Engineer: The target is a plasmid stabilization protein from unclassified Nitrospirota: MGGLSPYRLTYSQVCRSLIKKLHSKIKPALKNEIERLSATPFLGKPLIEEFEGFHSLPYRRYRIIYRVNNQEKVVEIHFVGHRKDFYEDFRKLLKGGFK

The starting design is an antibody Fv: VH: DVQLQESGPSLVKPSQTLSLTCSVTGDSISNGMWSWIRKFPGNRLEYMGYVLGLVLVTYNPSLKSRISITRDTSKNQYYLDLNSVTTEDTATYYCANGPGYYWGQGTLVTVSA VL: DIVLTQSPATLSVTPGNSVSLSCRASQSVSTALHWYQQKSHESPRLLIKAASTLMSGIPSRFSGSGSGTDFTLSINSVETEDFGMYFCQQTNYSPATFGGGTKLEIK

This is the structural model for those sequences.
Amino acid sequence: MGGLSPYRLTYSQVCRSLIKKLHSKIKPALKNEIERLSATPFLGKPLIEEFEGFHSLPYRRYRIIYRVNNQEKVVEIHFVGHRKDFYEDFRKLLKGGFK
Amino acid sequence: DVQLQESGPSLVKPSQTLSLTCSVTGDSISNGMWSWIRKFPGNRLEYMGYVLGLVLVTYNPSLKSRISITRDTSKNQYYLDLNSVTTEDTATYYCANGPGYYWGQGTLVTVSA
Amino acid sequence: DIVLTQSPATLSVTPGNSVSLSCRASQSVSTALHWYQQKSHESPRLLIKAASTLMSGIPSRFSGSGSGTDFTLSINSVETEDFGMYFCQQTNYSPATFGGGTKLEIK
Repeated sequence: MGGLSPYRLTYSQVCRSLIKKLHSKIKPALKNEIERLSATPFLGKPLIEEFEGFHSLPYRRYRIIYRVNNQEKVVEIHFVGHRKDFYEDFRKLLKGGFK
Repeated sequence: DVQLQESGPSLVKPSQTLSLTCSVTGDSISNGMWSWIRKFPGNRLEYMGYVLGLVLVTYNPSLKSRISITRDTSKNQYYLDLNSVTTEDTATYYCANGPGYYWGQGTLVTVSA
Repeated sequence: DIVLTQSPATLSVTPGNSVSLSCRASQSVSTALHWYQQKSHESPRLLIKAASTLMSGIPSRFSGSGSGTDFTLSINSVETEDFGMYFCQQTNYSPATFGGGTKLEIK
């Protein structure tokens, strides 16, 4: 494995709002899990079908949807949702309906 | 049964804007990912960008200052605008569902004085 | 960008024989590697998604294997309709990128 430089992280506004609403004990641990993507962007599982190119990182009952932008050297954090609903909720967000 | 069809001019002059339309049947363009991909002479393929749902548009950064991808859900069409073209933009342009799961027939666009 | 190197550039084969086409990625793409066929005057057609998943309607003589950086498309008992261009594509990193292609031609 060649030497990979760390990726910078960016968060969508929706994702920032969702993380802000999390319980105070959950929020730091979830952010720490996300920050592992800076060095190991493959930790999450690839998504398929209409979300090809995105990945899902698990943390307890949550799933973090992200994309690795290699040209800009950025991991883009797009969404955080409950493991049972995150696919449908992300689909709703992309249609302008999630609030 | 999803079908995609490109339309637009086959000849564009340098410095002008290349504008193409993709007409989609069999599914709504508000569902899933809808892409533009081009194939240069010599068989090199380049992924240009996509719309995903109604709100996310993503462009290949190599094209970012020149490319625009838009849509019209009432017509079930999405569009490519590529500004300030040169002869190096001569290619066959494809619209595609997803990253290339289903492709249109392709349209050759020649950029020539 | 992630570079995909396909080899050989041209592969000549007698129908009935088997072949393997290689795609090598400059960085790991996990299993997010797809294979396309493009015959003369046709659009690309997806054969294999996610390294090894054969698409519906594609003959079982096609198969894919690999993960990470090294991927192979295999065609057992090549038929005359199989001649044409073959491309790999990675979607693990944005932007998605394609290999330069392998031309499969009659020997």

How does it sit?

Analyst: Every pose and binding outcome here comes from structure prediction rather than measurement. Numbering runs sequentially along each chain, not by an antibody scheme.

In CDR-H2, heavy Leu52 and heavy residues 54 to 56 gather around target Leu94, while heavy Tyr50 and Thr58 hydrogen-bond to target Arg67. Target Glu52 takes hydrogen bonds from heavy Tyr101, light His34 and light Thr91. CDR-L3 lies against target Phe42 and pairs its backbone with target Val68 and Asn70.

Engineer: What does the first trial, valine in place of heavy Gly53, do?

Analyst: Predicted binding is far weaker. This CDR-H2 glycine only grazes target Leu94, and with valine the complex has no reliable pose. A side chain that branches next to the backbone may strain the loop, though that is an inference. The starting design remains the current lead.

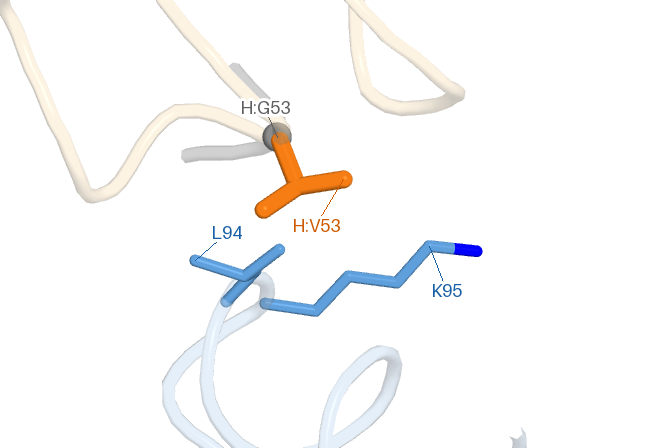
Valine (orange) in place of heavy Gly53 (gray), overlaid on the earlier pose, with target Leu94 and Lys95 in blue. Only one of the repeated predictions is pictured each time, with dashes for its possible hydrogen bonds; the text follows the consensus of the predictions, so the two can differ.

Engineer: And threonine in place of light Ser94?

Analyst: It is superior by the score and joins the current lead. Both residues rest against target Arg67 and make the CDR-L3 backbone hydrogen bonds to target Val68 and Asn70, so the contacts don't explain the gain. Threonine favors an extended backbone, which may suit pairing with the target's strand.

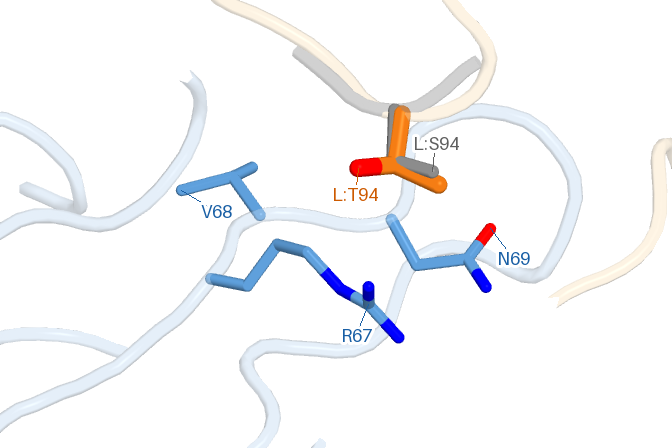
Threonine in place of light Ser94, with target Arg67, Val68 and Asn69.

Engineer: In the same loop, what about serine in place of light Asn92?

Analyst: Predicted binding is about the same, so the current lead keeps asparagine. The shorter serine still touches target Phe42 but gives up the hydrogen bond to target His55, suggesting that this bond adds little.

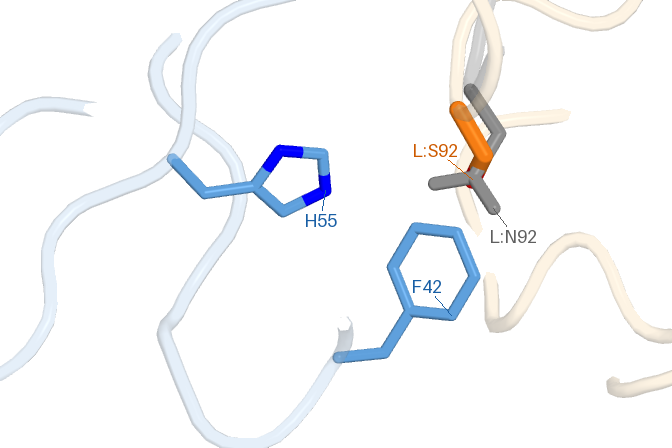
Serine in place of light Asn92, with target Phe42 and His55.

Engineer: How does alanine in place of light Thr94 fare?

Analyst: It is inferior by the score, and threonine stays. The backbone bonds and the contact with target Arg67 survive, although heavy Leu56 loses its contact with target Phe54. Alanine is less inclined to form a strand, which fits the idea that backbone preference matters here.

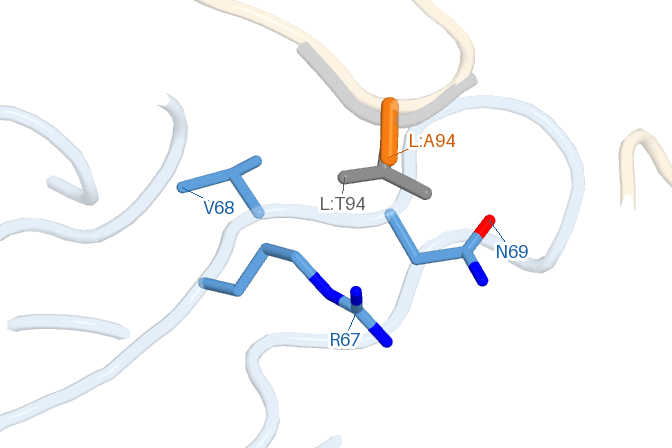
Alanine in place of light Thr94, with target Arg67, Val68 and Asn69.

Engineer: What happens with phenylalanine in place of heavy Leu52?

Analyst: Predicted binding becomes much weaker, and the replacement is dropped. Leucine nestles against target Phe54 and Leu94, whereas the variant cannot be placed with confidence. Both side chains are hydrophobic, so the likely trouble is fitting a larger, rigid ring into that patch.

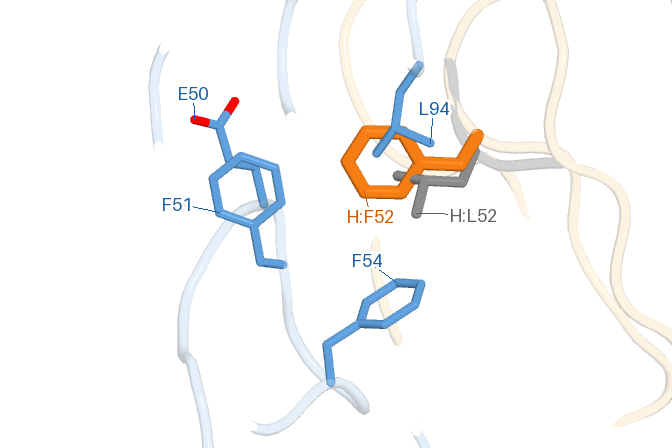
Phenylalanine in place of heavy Leu52, with target Glu50, Phe51, Phe54 and Leu94.

Engineer: What about tyrosine in place of heavy Gly53 together with glutamate in place of heavy Thr58?

Analyst: The pair is far inferior by the score, and neither is kept. In the current lead, the glycine brushes target Leu94, and the threonine both touches and hydrogen-bonds to target Arg67. Glutamate could in principle pair with arginine, but no dependable pose emerges. This trial alone cannot assign the blame.

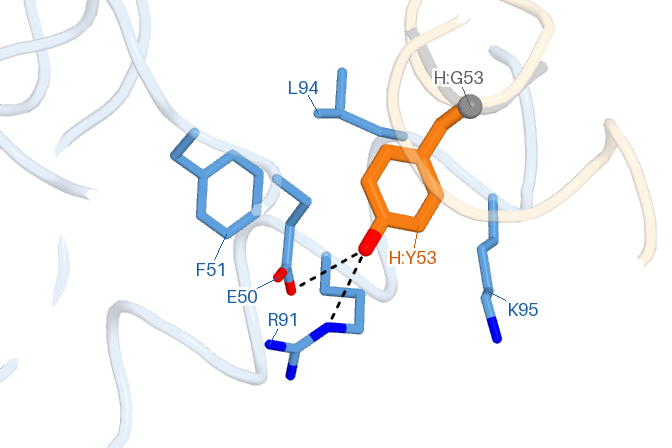
Tyrosine in place of heavy Gly53, with target Glu50, Phe51, Arg91, Leu94 and Lys95.

Engineer: And valine in place of heavy Thr58?

Analyst: Predicted binding is far weaker, so threonine remains. Valine has nearly the same shape but lacks the hydroxyl, and the pose becomes uncertain. That suggests the hydrogen bond to target Arg67 helps anchor the heavy chain.

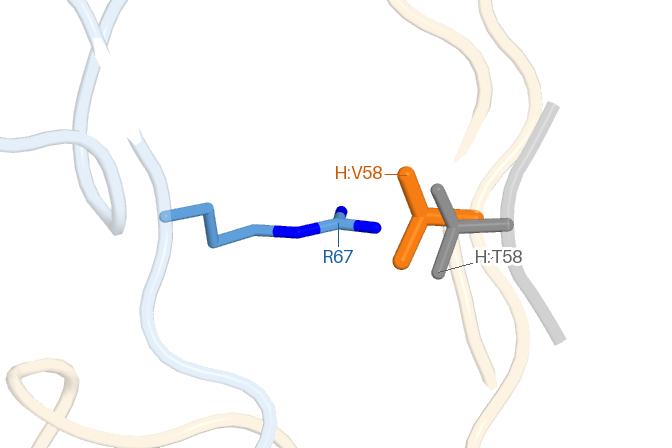
Valine in place of heavy Thr58, with target Arg67.

Engineer: What comes of isoleucine in place of heavy Tyr101, plus leucine in place of light Tyr93?

Analyst: By the score this is far inferior, and both tyrosines stay. Heavy Tyr101, in CDR-H3, leans on target Glu49 in the current lead, while isoleucine finds no lasting contact. At light position 93, leucine meets target Phe42, Val68 and Asn70, as tyrosine does. The lost contact, the smaller surface of leucine or both could be responsible.

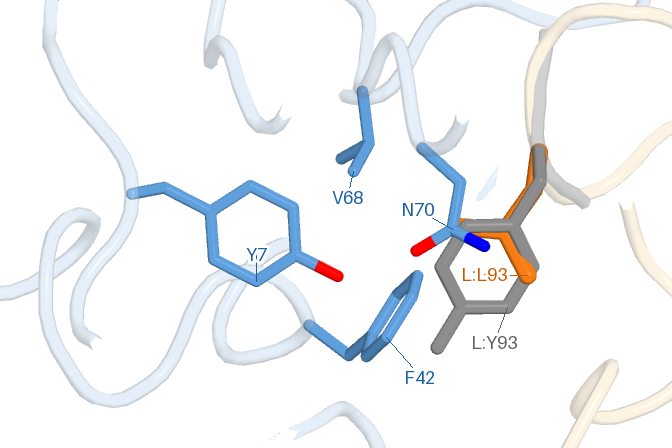
Leucine in place of light Tyr93, with target Tyr7, Phe42, Val68 and Asn70.

Engineer: How about lysine in place of heavy Met33?

Analyst: Predicted binding is stronger, and lysine enters the current lead. The CDR-H1 methionine hardly reaches target Glu50 and Glu52, but lysine hydrogen-bonds to the backbone of that Glu52. Heavy Leu52 also gains contact with target Glu50, and target Glu49 gains a contact from heavy Pro99 and a hydrogen bond from heavy Tyr101. A positive charge plausibly suits this acidic loop.

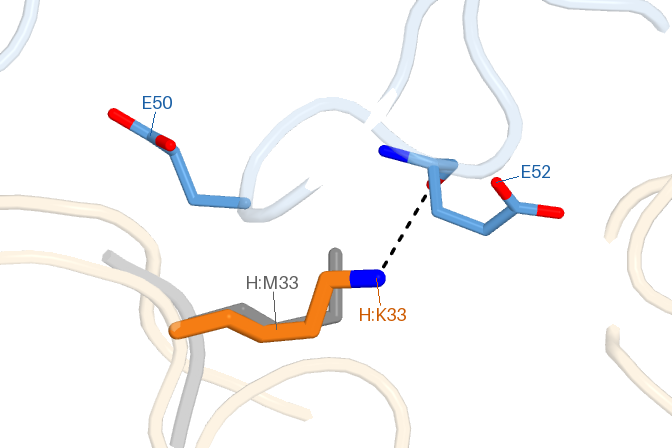
Lysine in place of heavy Met33, with target Glu50 and Glu52.

Engineer: What does tryptophan in place of heavy Leu54 give?

Analyst: Weaker predicted binding, so leucine is retained. Either residue bonds backbone to backbone with target Leu94 and lies against target Lys95. The big ring finds no new partner, and the contacts leave the loss unexplained.

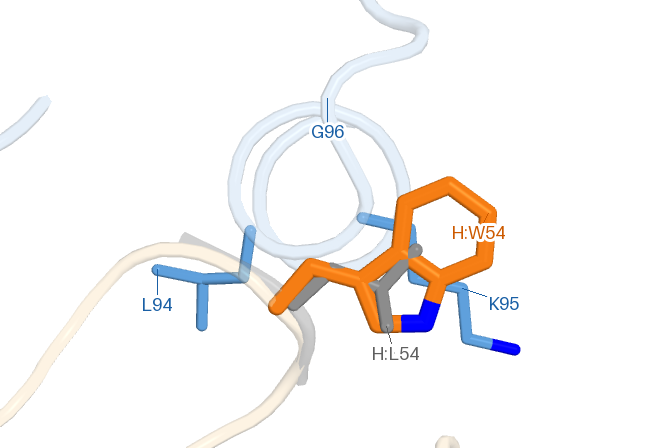
Tryptophan in place of heavy Leu54, with target Leu94, Lys95 and Gly96.

Engineer: And lysine in place of heavy Leu54, with methionine in place of heavy Val55?

Analyst: That variant is inferior by the score and is set aside. Both positions keep their backbone bonds to target Leu94, methionine also reaches target Gly96, and heavy Lys64 gains a salt bridge to target Glu72. However, heavy Leu56 comes away from target Leu94, and the new lysine sits against the like-charged target Lys95. Either might outweigh the gains, and the two replacements cannot be judged separately.

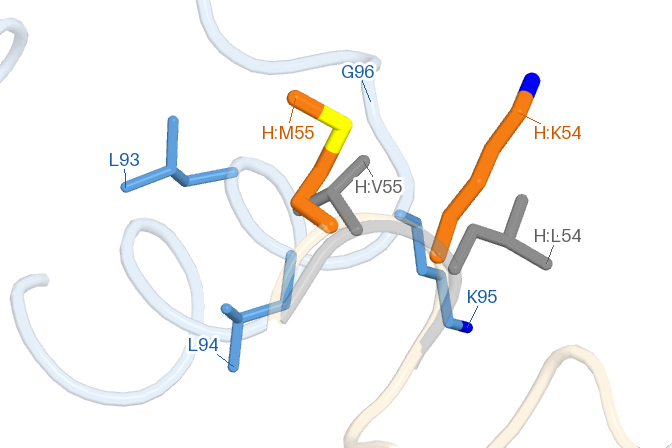
Lysine in place of heavy Leu54 and methionine in place of heavy Val55, with target Leu93, Leu94, Lys95 and Gly96.

Engineer: What is the result of tyrosine in place of heavy Thr58?

Analyst: Binding is predicted to be weaker, leaving the current lead unchanged. Threonine hydrogen-bonds to target Arg67, while tyrosine only skims it. Taken with the valine trial, this suggests the position needs a hydroxyl held close to the backbone.

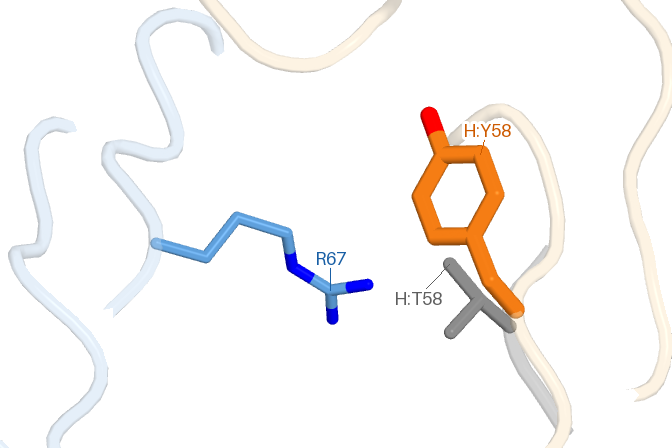
Tyrosine in place of heavy Thr58, with target Arg67.

Engineer: How does proline in place of heavy Gly32 compare?

Analyst: It comes out inferior by the score, so glycine stays. Proline turns a glancing CDR-H1 contact with target Glu50 into a firmer one, but heavy Leu52 loses target Glu50 and Phe51, and heavy Leu56 loses target Phe54. The rigid ring may unsettle the neighboring CDR-H2.

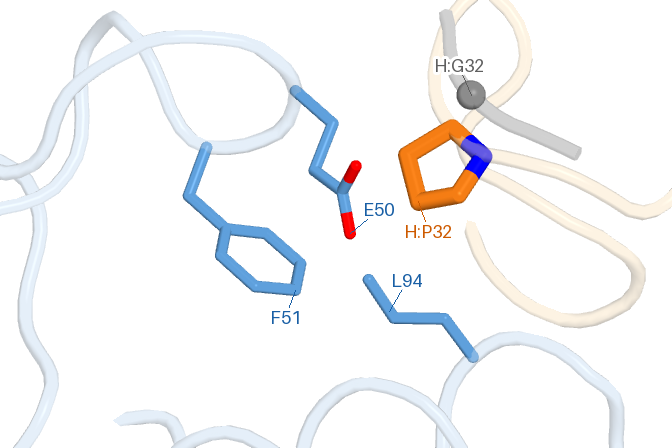
Proline in place of heavy Gly32, with target Glu50, Phe51 and Leu94.

Engineer: What about tyrosine in place of heavy Gly53 on its own?

Analyst: It is roughly level by the score and is not carried forward. Where glycine just brushes target Leu94, tyrosine hydrogen-bonds to target Glu50 and Arg91 and presses against both, along with target Phe51, Leu94 and Lys95. Meanwhile heavy Pro99 loses its packing against target Glu52, as does heavy Tyr101 against target Glu49, perhaps cancelling the gain.

Bulk alone therefore seems not to explain valine's result here. Glutamate at heavy position 58 also becomes the likelier culprit in the earlier pair, although the current lead has changed since then.

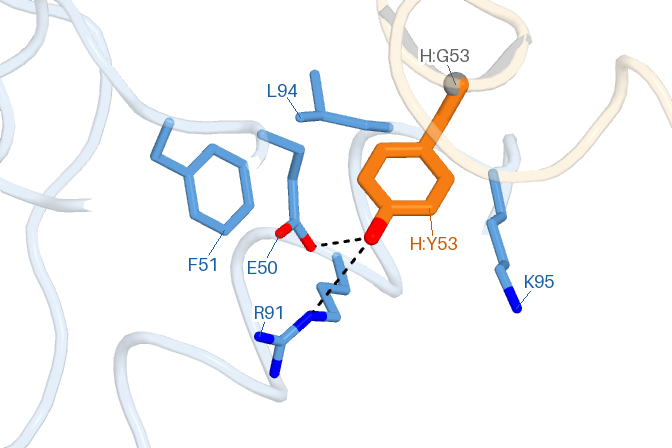
Tyrosine in place of heavy Gly53, with target Glu50, Phe51, Arg91, Leu94 and Lys95.

Engineer: And leucine in place of light Val29, together with serine in place of light Asn92?

Analyst: Predicted binding is far stronger, and both pass into the current lead. The CDR-L1 valine has no consistent target contact, and leucine only grazes target Phe42. Serine again keeps that Phe42 contact and drops the bond to target His55. Now, though, light Ser30 settles against both target residues and hydrogen-bonds to the histidine.

Serine alone makes little difference in its earlier trial, so leucine may be repositioning CDR-L1. It is never tried alone, however, and may need the room the serine leaves.

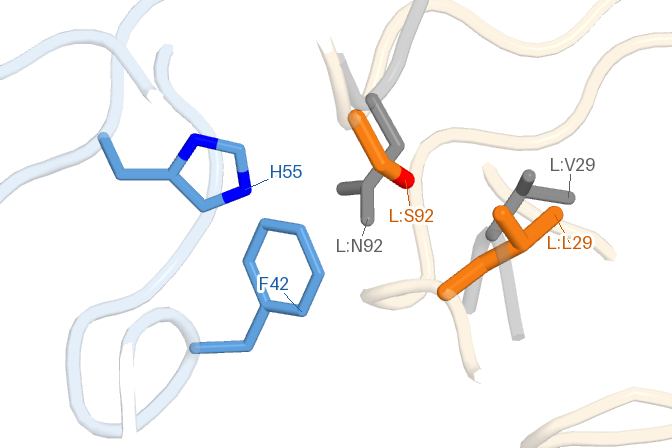
Leucine in place of light Val29 and serine in place of light Asn92, with target Phe42 and His55.

Engineer: Which design is best overall?

Analyst: The one from that trial: VH: DVQLQESGPSLVKPSQTLSLTCSVTGDSISNGKWSWIRKFPGNRLEYMGYVLGLVLVTYNPSLKSRISITRDTSKNQYYLDLNSVTTEDTATYYCANGPGYYWGQGTLVTVSA VL: DIVLTQSPATLSVTPGNSVSLSCRASQSLSTALHWYQQKSHESPRLLIKAASTLMSGIPSRFSGSGSGTDFTLSINSVETEDFGMYFCQQTSYTPATFGGGTKLEIK

It carries lysine in place of heavy Met33, leucine in place of light Val29, serine in place of light Asn92 and threonine in place of light Ser94. Its predicted binding is far stronger than the starting design's, and its interface is modelled with confidence.

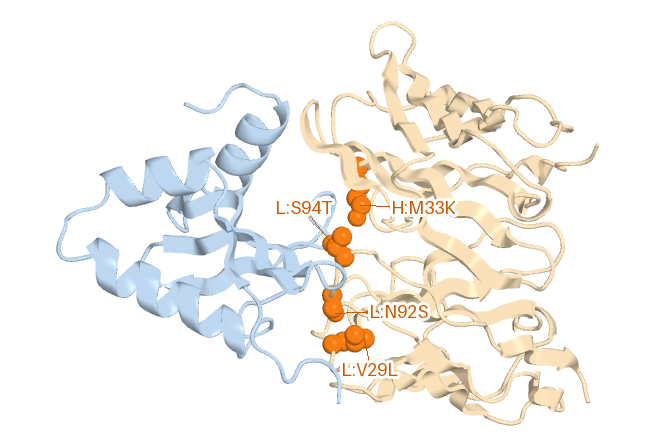
The whole final complex, with the target pale blue, the binder pale orange and the side chains that differ from the start as orange spheres.

Engineer: So what does this target want from a binder?

Analyst: At the acidic loop from target Glu49 to Glu52, the predictions favor a positive charge and hydrogen-bond donors: heavy Lys33 and Tyr101, with light His34 and Thr91. Around target Phe54 and Leu94, they favor medium-sized aliphatic residues at heavy positions 52 and 54 to 56. Target Arg67 is best served by the short hydroxyl side chain of heavy Thr58, alongside heavy Tyr50.

On the light chain, they favor Tyr93 and Thr94 along the target's strand, and the pairing of Leu29 with Ser92, with which light Ser30 meets target Phe42 and His55.

They disfavor the larger aromatics tried at heavy positions 52 and 54, valine at heavy 53, proline at heavy 32, alanine at light 94, replacing heavy Thr58, and losing heavy Tyr101 and light Tyr93 together. Nor do they reward a replacement merely for adding contacts when neighboring residues lose theirs.